The target was a DUF2249 domain-containing protein from Pseudomonadota.

Target sequence: MEGSDEILVDARGLAAPEPLERVMDALDTLGPGQTIRLLLHREPFPLYELLAERGYAHATHEDVEGNYVILIRSSHDPTAPPARE

Starting minibinder sequence: MSKREVLRVMYKAIEEFLEEMAKAEGKSKKDYDYEAAILEKGYGDNPMIEIYIYLGKEPIIFVDITLNKEKGLSKEEIRNIILNALREAYKKIQ

Structure prediction before any mutation:
């Protein structure tokens, strides 16, 4: 584990605006080749446009428990791993 | 007014609206959630506010609000703009 793969942000059960604040903090620490894995109980639609404004791409899926999993990476980092699942 | 101050006004307006809607629907405010953001993509550098209101996981109300910077809006005016937009969106879904 050489420290360049994933930052977990588990925001399930947190009231707005705390999930957004935690994502923004994690983005400040995002390095080359890293992704953020964000967990939420609802799909965070306004976040998607915020991410795009800031040069980040996302991929969203629902896990088997009905949680939303949002994978976030720099749009301009060719070394970032592709979004999974 | 700073983006941070607009965010605080926005959150308070949304919370007030949730109390109104919950009462009208015979539900608890706790049955609802929201996500909201201020985007910088508005026309002529005017900020745009996006708000989604959820019942459980289901998005039930969506609003886009462009704030006109040229008007020098006060906190009270921004609050009223947001509340009115949410109330109008609520009327449309009954």
């Amino acid at each position: 584990m050489e420290g360049s793969d994933e930052i977990l942000v588990d925001a399930r059960g947190l009231a707005a605006p705390e999930p957004l604040e935690r994502v923004m903090d994690a983005l400040d620490t995002l390095g080359p080749g890293q992704t953020i894995r964000l967990l939420l109980h609802r799909e965070p639609f306004p976040l998607y446009e915020l991410l795009a404004e800031r040069g980040y791409a996302h991929a969203t899926h629902e896990d088997v428990e009905g949680n939303y999993v949002i994978l976030i990476r720099s749009s301009h980092d060719p070394t970032a791993p592709p979004a999974r699942e | 007014m700073s983006k941070r101050e607009v965010l605080r006004v926005m959150y308070k307006a949304i919370e007030e609206f949730l109390e109104e809607m919950a009462k009208a629907e015979g539900k608890s405010k706790k049955d609802y959630d929201y996500e909201a953001a201020i985007l910088e993509k508005g026309y002529g550098d005017n900020p745009m506010i996006e708000i989604y209101i959820y019942l459980g996981k289901e998005p039930i109300i969506f609003v886009d609000i462009t704030l006109n910077k040229e008007k020098g809006l006060s906190k009270e005016e921004i609050r009223n703009i947001i509340l009115n937009a949410l109330r109008e969106a609520y009327k449309k879904i009954q």

All structures and outcomes here were predicted computationally, and none was tested by experiment.

The first candidate made two substitutions in the binder's first strand, D33->F and Y34->L. D33 had formed a salt bridge with target R42, and Y34 had rested against target A16. The pair was far inferior by the score to the starting design, which remained the template (the best design so far). The binder shifted, bringing F33 against target A57, H58, A59, L71 and R73, and L34 against target H58. Losing the salt bridge may have loosened the original pose, though the two substitutions were not separated.

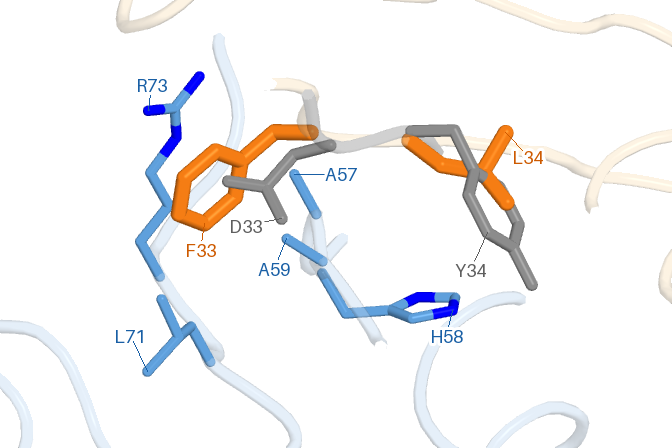
D33->F and Y34->L near target A57, H58, A59, L71 and R73, with the old binder laid onto the new pose, old side chains gray, new ones orange and target residues blue. Only one of the repeated predictions is pictured each time, with dashes for its possible hydrogen bonds; the text goes by what most predictions agree on, which may be fewer bonds.

Y52->N replaced a ring on the binder's second strand that lay against target F45 and P46. This was expected to reduce affinity sharply. No reliable pose emerged, probably because a small polar amide could not cover those nonpolar rings.

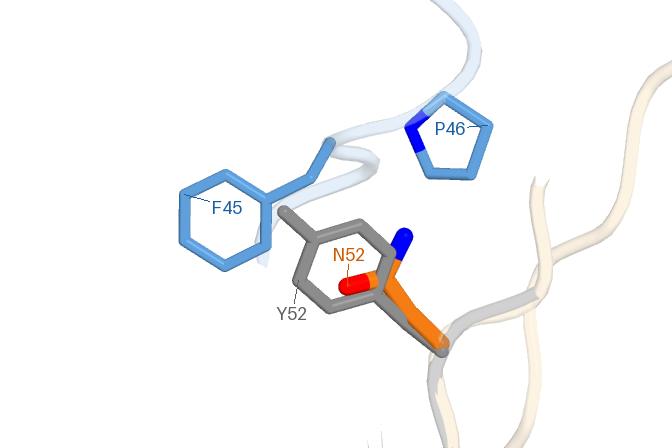
Y52->N with target F45 and P46, the variant laid onto the template's pose.

P47->A changed a second-strand binder residue that made no stable contact with the target. It was computed to be favorable and became the template. The alanine made no stable contact either, but binder Y34 gained a backbone hydrogen bond to target R42, while binder D33 stopped packing against that arginine. Any benefit was presumably indirect, perhaps through a less constrained strand.

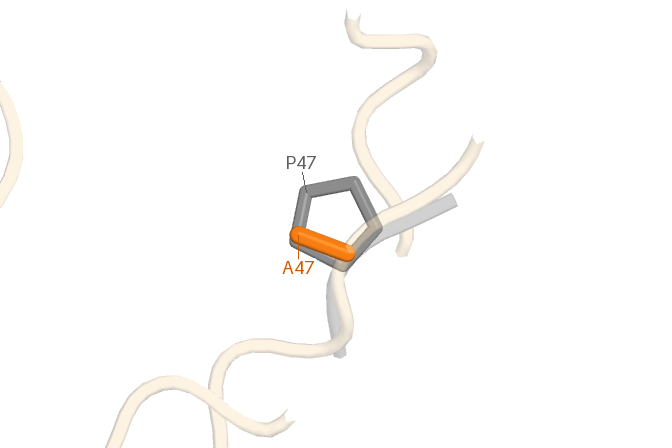
P47->A, with no target residue near enough to draw.

In the binder's first helix, Y11->F removed the hydroxyl from a ring touching target P17. The candidate was inferior by the score. F11 kept that contact and reached target L20, but binder Y34 lost its backbone hydrogen bond to target R42, which may have outweighed the added nonpolar contact.

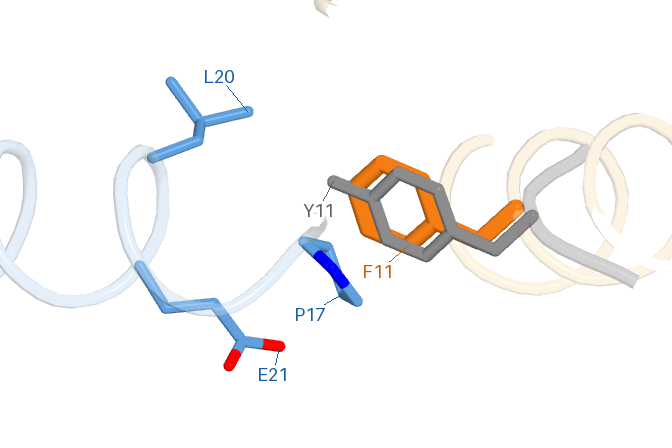
Y11->F beside target P17, L20 and E21.

Binder Y54, on the second strand, lay against target R42 and F45 and hydrogen-bonded to the backbone of target E43 and F45. Y54->H was computed to be highly unfavorable. The model could not place the binder with confidence, suggesting that histidine was too short to supply both the packing and the hydrogen bonds.

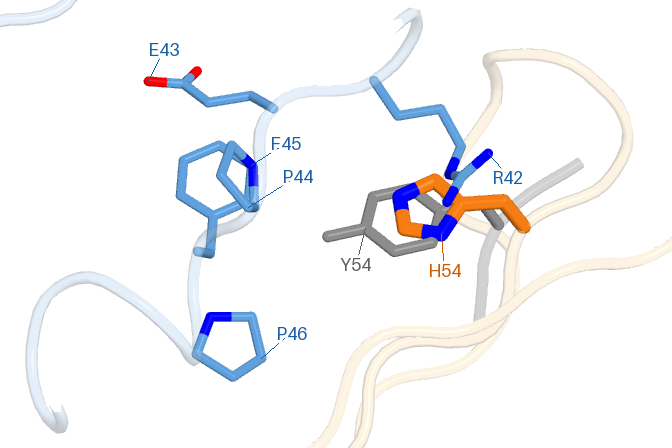
Y54->H with target R42, E43, P44, F45 and P46.

L39->K put a charge on the binder's first strand, where leucine had nestled against E49, L50 and E53 of a target helix. A large reduction in affinity was expected. The lysine formed a salt bridge with target E49 but lost the other two contacts, so an ion pair seemed a poor trade for the leucine's packing.

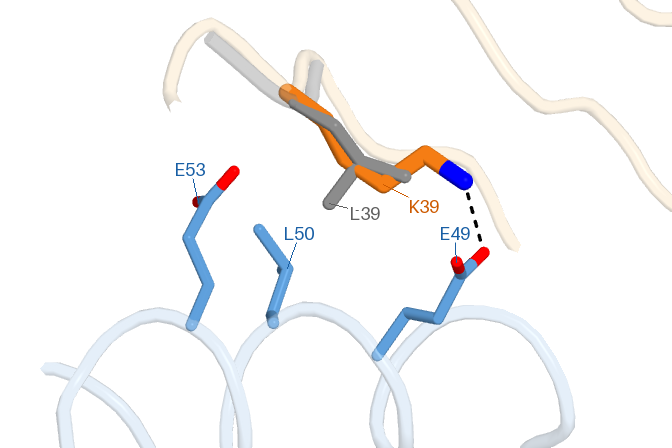
L39->K facing target E49, L50 and E53.

Another candidate combined L39->R, at that same helix contact, with Y34->L, where the binder's tyrosine touched target A16 and bonded through its backbone to target R42. It was inferior by the score. Both new residues preserved these contacts, so the contacts did not explain the decline, and neither substitution could be singled out.

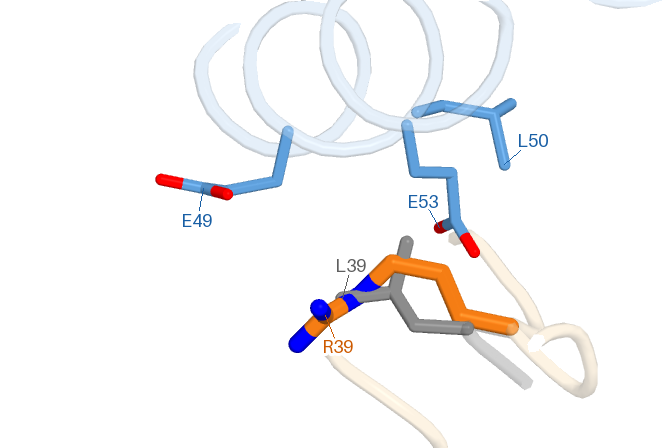
L39->R alongside target E49, L50 and E53.

Y43->H altered a binder loop residue that only grazed target E49. The score was essentially unchanged, and the template was kept. The histidine made no lasting contact, suggesting that this position contributed little.

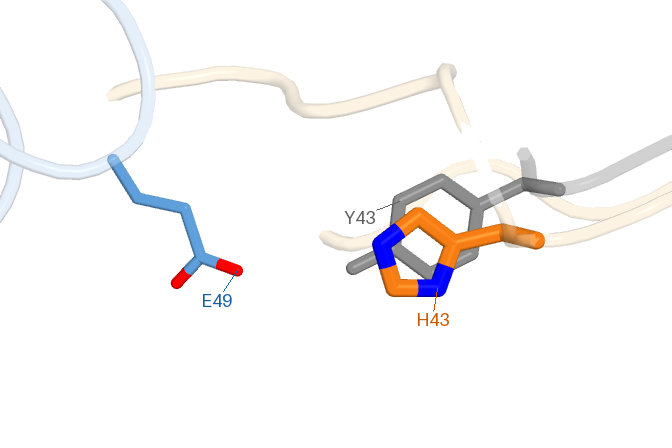
Y43->H near target E49.

On the binder's first strand, E35->L replaced a glutamate that paired with target R42 and touched target P46. The substitution was computed to be strongly unfavorable. Leucine packed against target P44 and P46, but the salt bridge disappeared, as did the bond from binder Y34 to target R42 and the packing of binder K57 on target Y68. New hydrogen bonds elsewhere apparently could not make up for the missing charge.

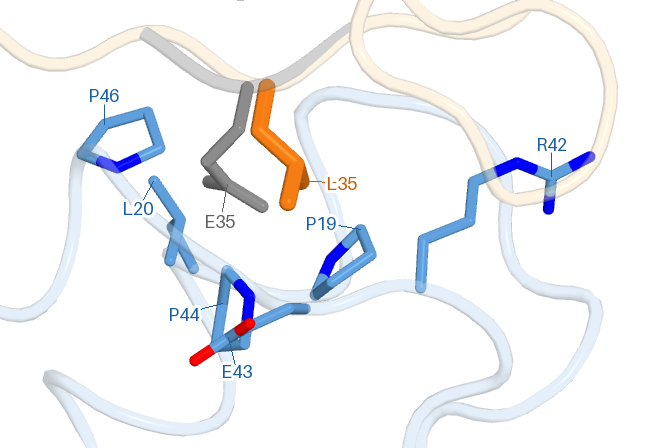
E35->L among target P19, L20, R42, P44 and P46.

D33->A removed the binder's other acid beside target R42, which made a salt bridge there and a hydrogen bond to target H41. This was expected to reduce affinity greatly. Alanine merely touched the arginine, and the backbone bond from binder Y34 was lost as well. Target R42 therefore appeared to need both acidic partners.

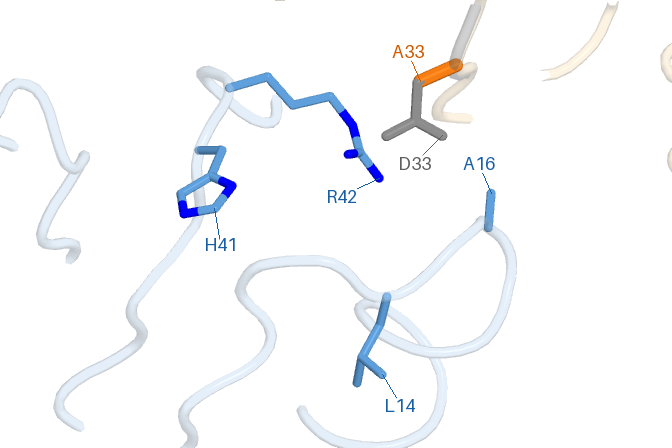
D33->A with target L14, A16, H41 and R42.

K57->E reversed the charge of a binder loop residue that paired with target E62, hydrogen-bonded to the backbone of target G66 and leaned on target Y68. By the score, the result was far inferior. No dependable pose was found, plausibly because glutamate would repel target E62 and could not donate the hydrogen bond.

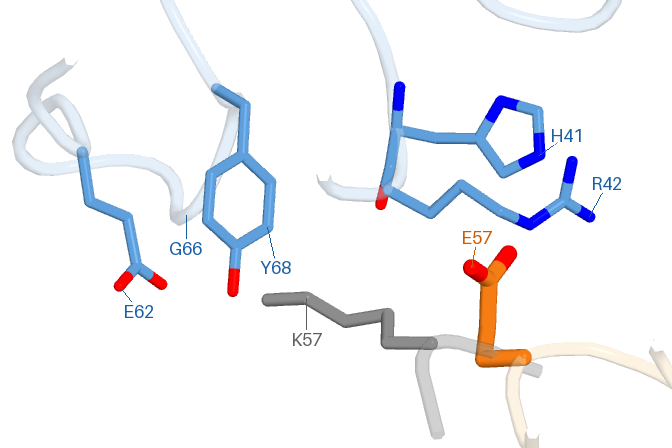
K57->E near target H41, R42, E62, G66 and Y68.

Y11->M exchanged the binder's ring at target P17 for a flexible chain. It was computed to be very unfavorable. Methionine still touched the proline, but as with phenylalanine, binder Y34 lost its backbone bond to target R42. The larger penalty suggested that a ring suited this proline better, with tyrosine the best of the three.

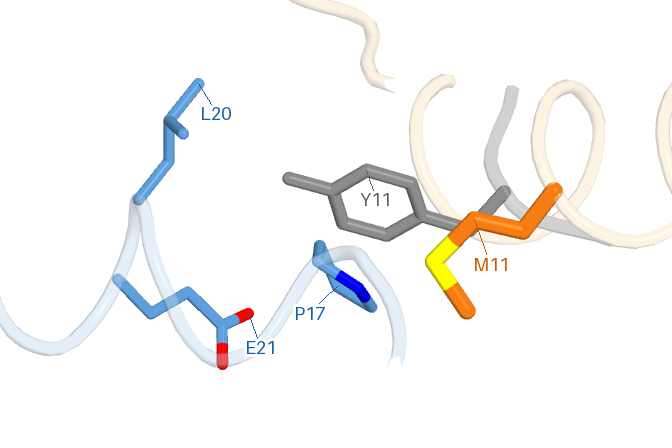
Y11->M beside target P17, L20 and E21.

Y34->W enlarged the binder side chain resting on target A16, at the position whose backbone bonded to target R42. The substitution was expected to enhance affinity and was carried into the template. Tryptophan retained both interactions and also reached target P17, so its broader ring probably covered more of this nonpolar loop.

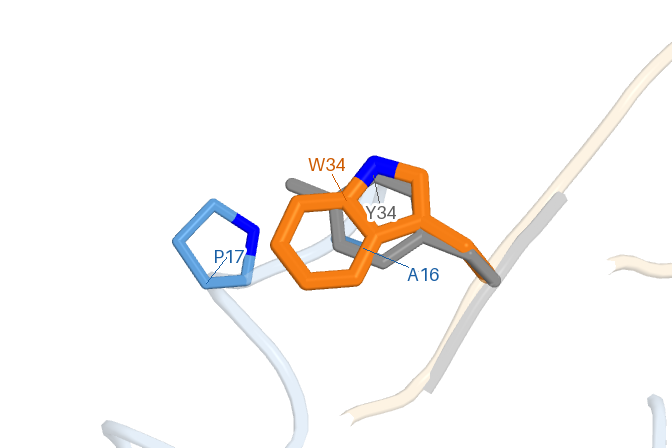
Y34->W against target A16 and P17.

A36->I added bulk to the binder's first strand, where alanine only brushed target L20 and P46. This was computed to be unfavorable. Isoleucine made no firmer contact, and neighboring binder A37 lost its packing on target L50, perhaps because the branched side chain nudged the strand away.

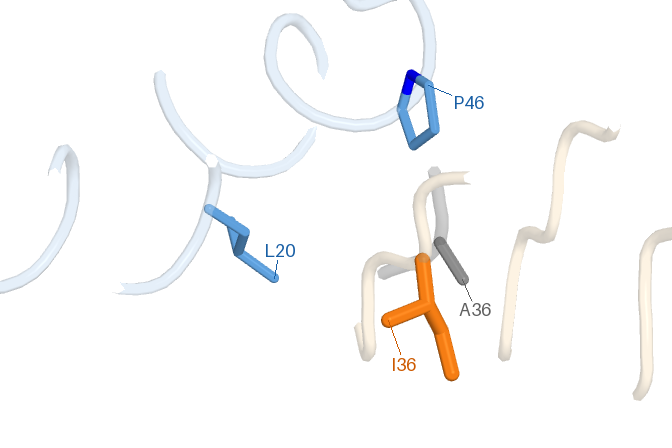
A36->I near target L20 and P46.

L39->Y and K41->Y were introduced together. In this template, binder L39 touched target E49 and L50, while binder K41, in the following loop, lay against target E53 and hydrogen-bonded to it through the backbone. The candidate was far inferior by the score. Its placement was uncertain; two large rings may have crowded the target helix, although either could have been responsible.

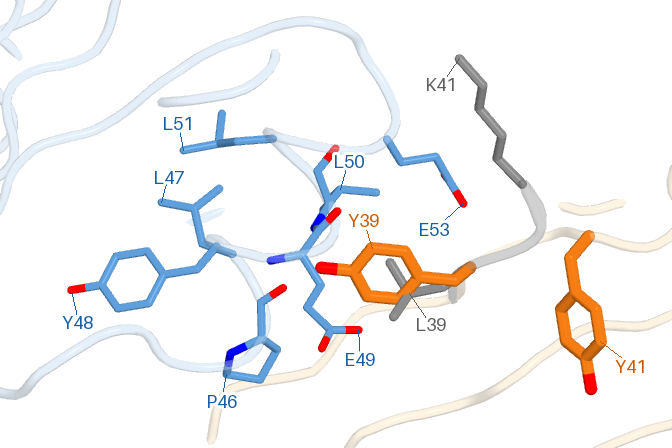
L39->Y and K41->Y near target P46, E49, L50 and E53, the variant laid onto the template's pose.

M21->L changed a residue of the binder's first helix with no consistent target contact, and the accompanying E50->P removed a second-strand acid close to target E49. Together they were superior by the score, and both entered the template. Binder L21 made no stable contact, whereas binder P50 packed on target P46. Binder E35 also gained contact with target P44 and a hydrogen bond to the backbone of target L47. Relief of charge repulsion and added packing were plausible reasons, but neither substitution was tested alone.

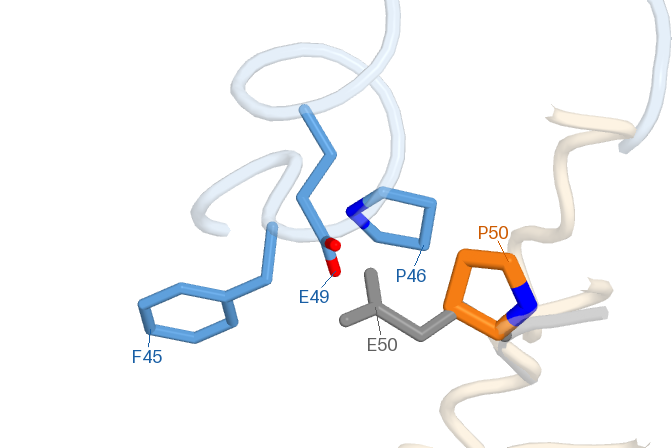
E50->P with target F45, P46 and E49.

E15->V replaced a glutamate in the binder's first helix that scarcely reached target A16. It was computed to be about neutral and was not kept. Valine made no persistent contact, consistent with a position on the fringe of the interface.

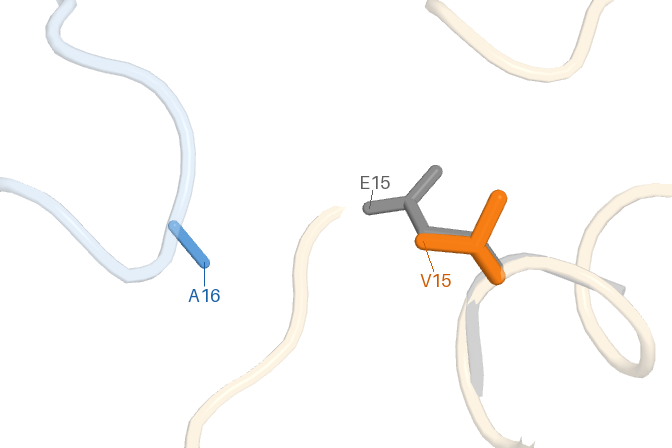
E15->V near target A16.

The best design carried M21->L, Y34->W, P47->A and E50->P. It was far superior to the start by the score, and its interface was predicted with confidence.

Final sequence: MSKREVLRVMYKAIEEFLEELAKAEGKSKKDYDWEAAILEKGYGDNAMIPIYIYLGKEPIIFVDITLNKEKGLSKEEIRNIILNALREAYKKIQ

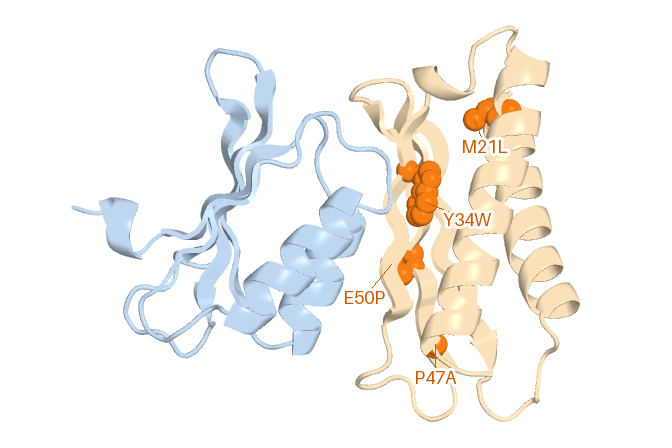
The final complex, with the target pale blue, the binder pale orange and side chains that differ from the start shown as orange spheres.

For this target, the predictions favored binder acids D33 and E35 around target R42, and binder K57 beside target E62, G66 and Y68. They favored aromatic rings over the target's nonpolar loop and helix surfaces: binder Y11 and W34 at target A16 and P17, and binder Y52 and Y54 at target F45 and P46, with Y54 also bonding to the target backbone. Along the target helix bearing E49, L50 and E53, they preferred leucine at binder position 39, with a small alanine nearby at 36. Proline at binder position 50 was favored only as part of a pair, and alanine at 47 seemed to help indirectly.

The predictions argued against removing or reversing the binder charges at 33, 35 and 57, shrinking its aromatic side chains, adding bulk at 36 or placing a positive charge at 39. The substitutions tried at binder positions 15 and 43 made little difference.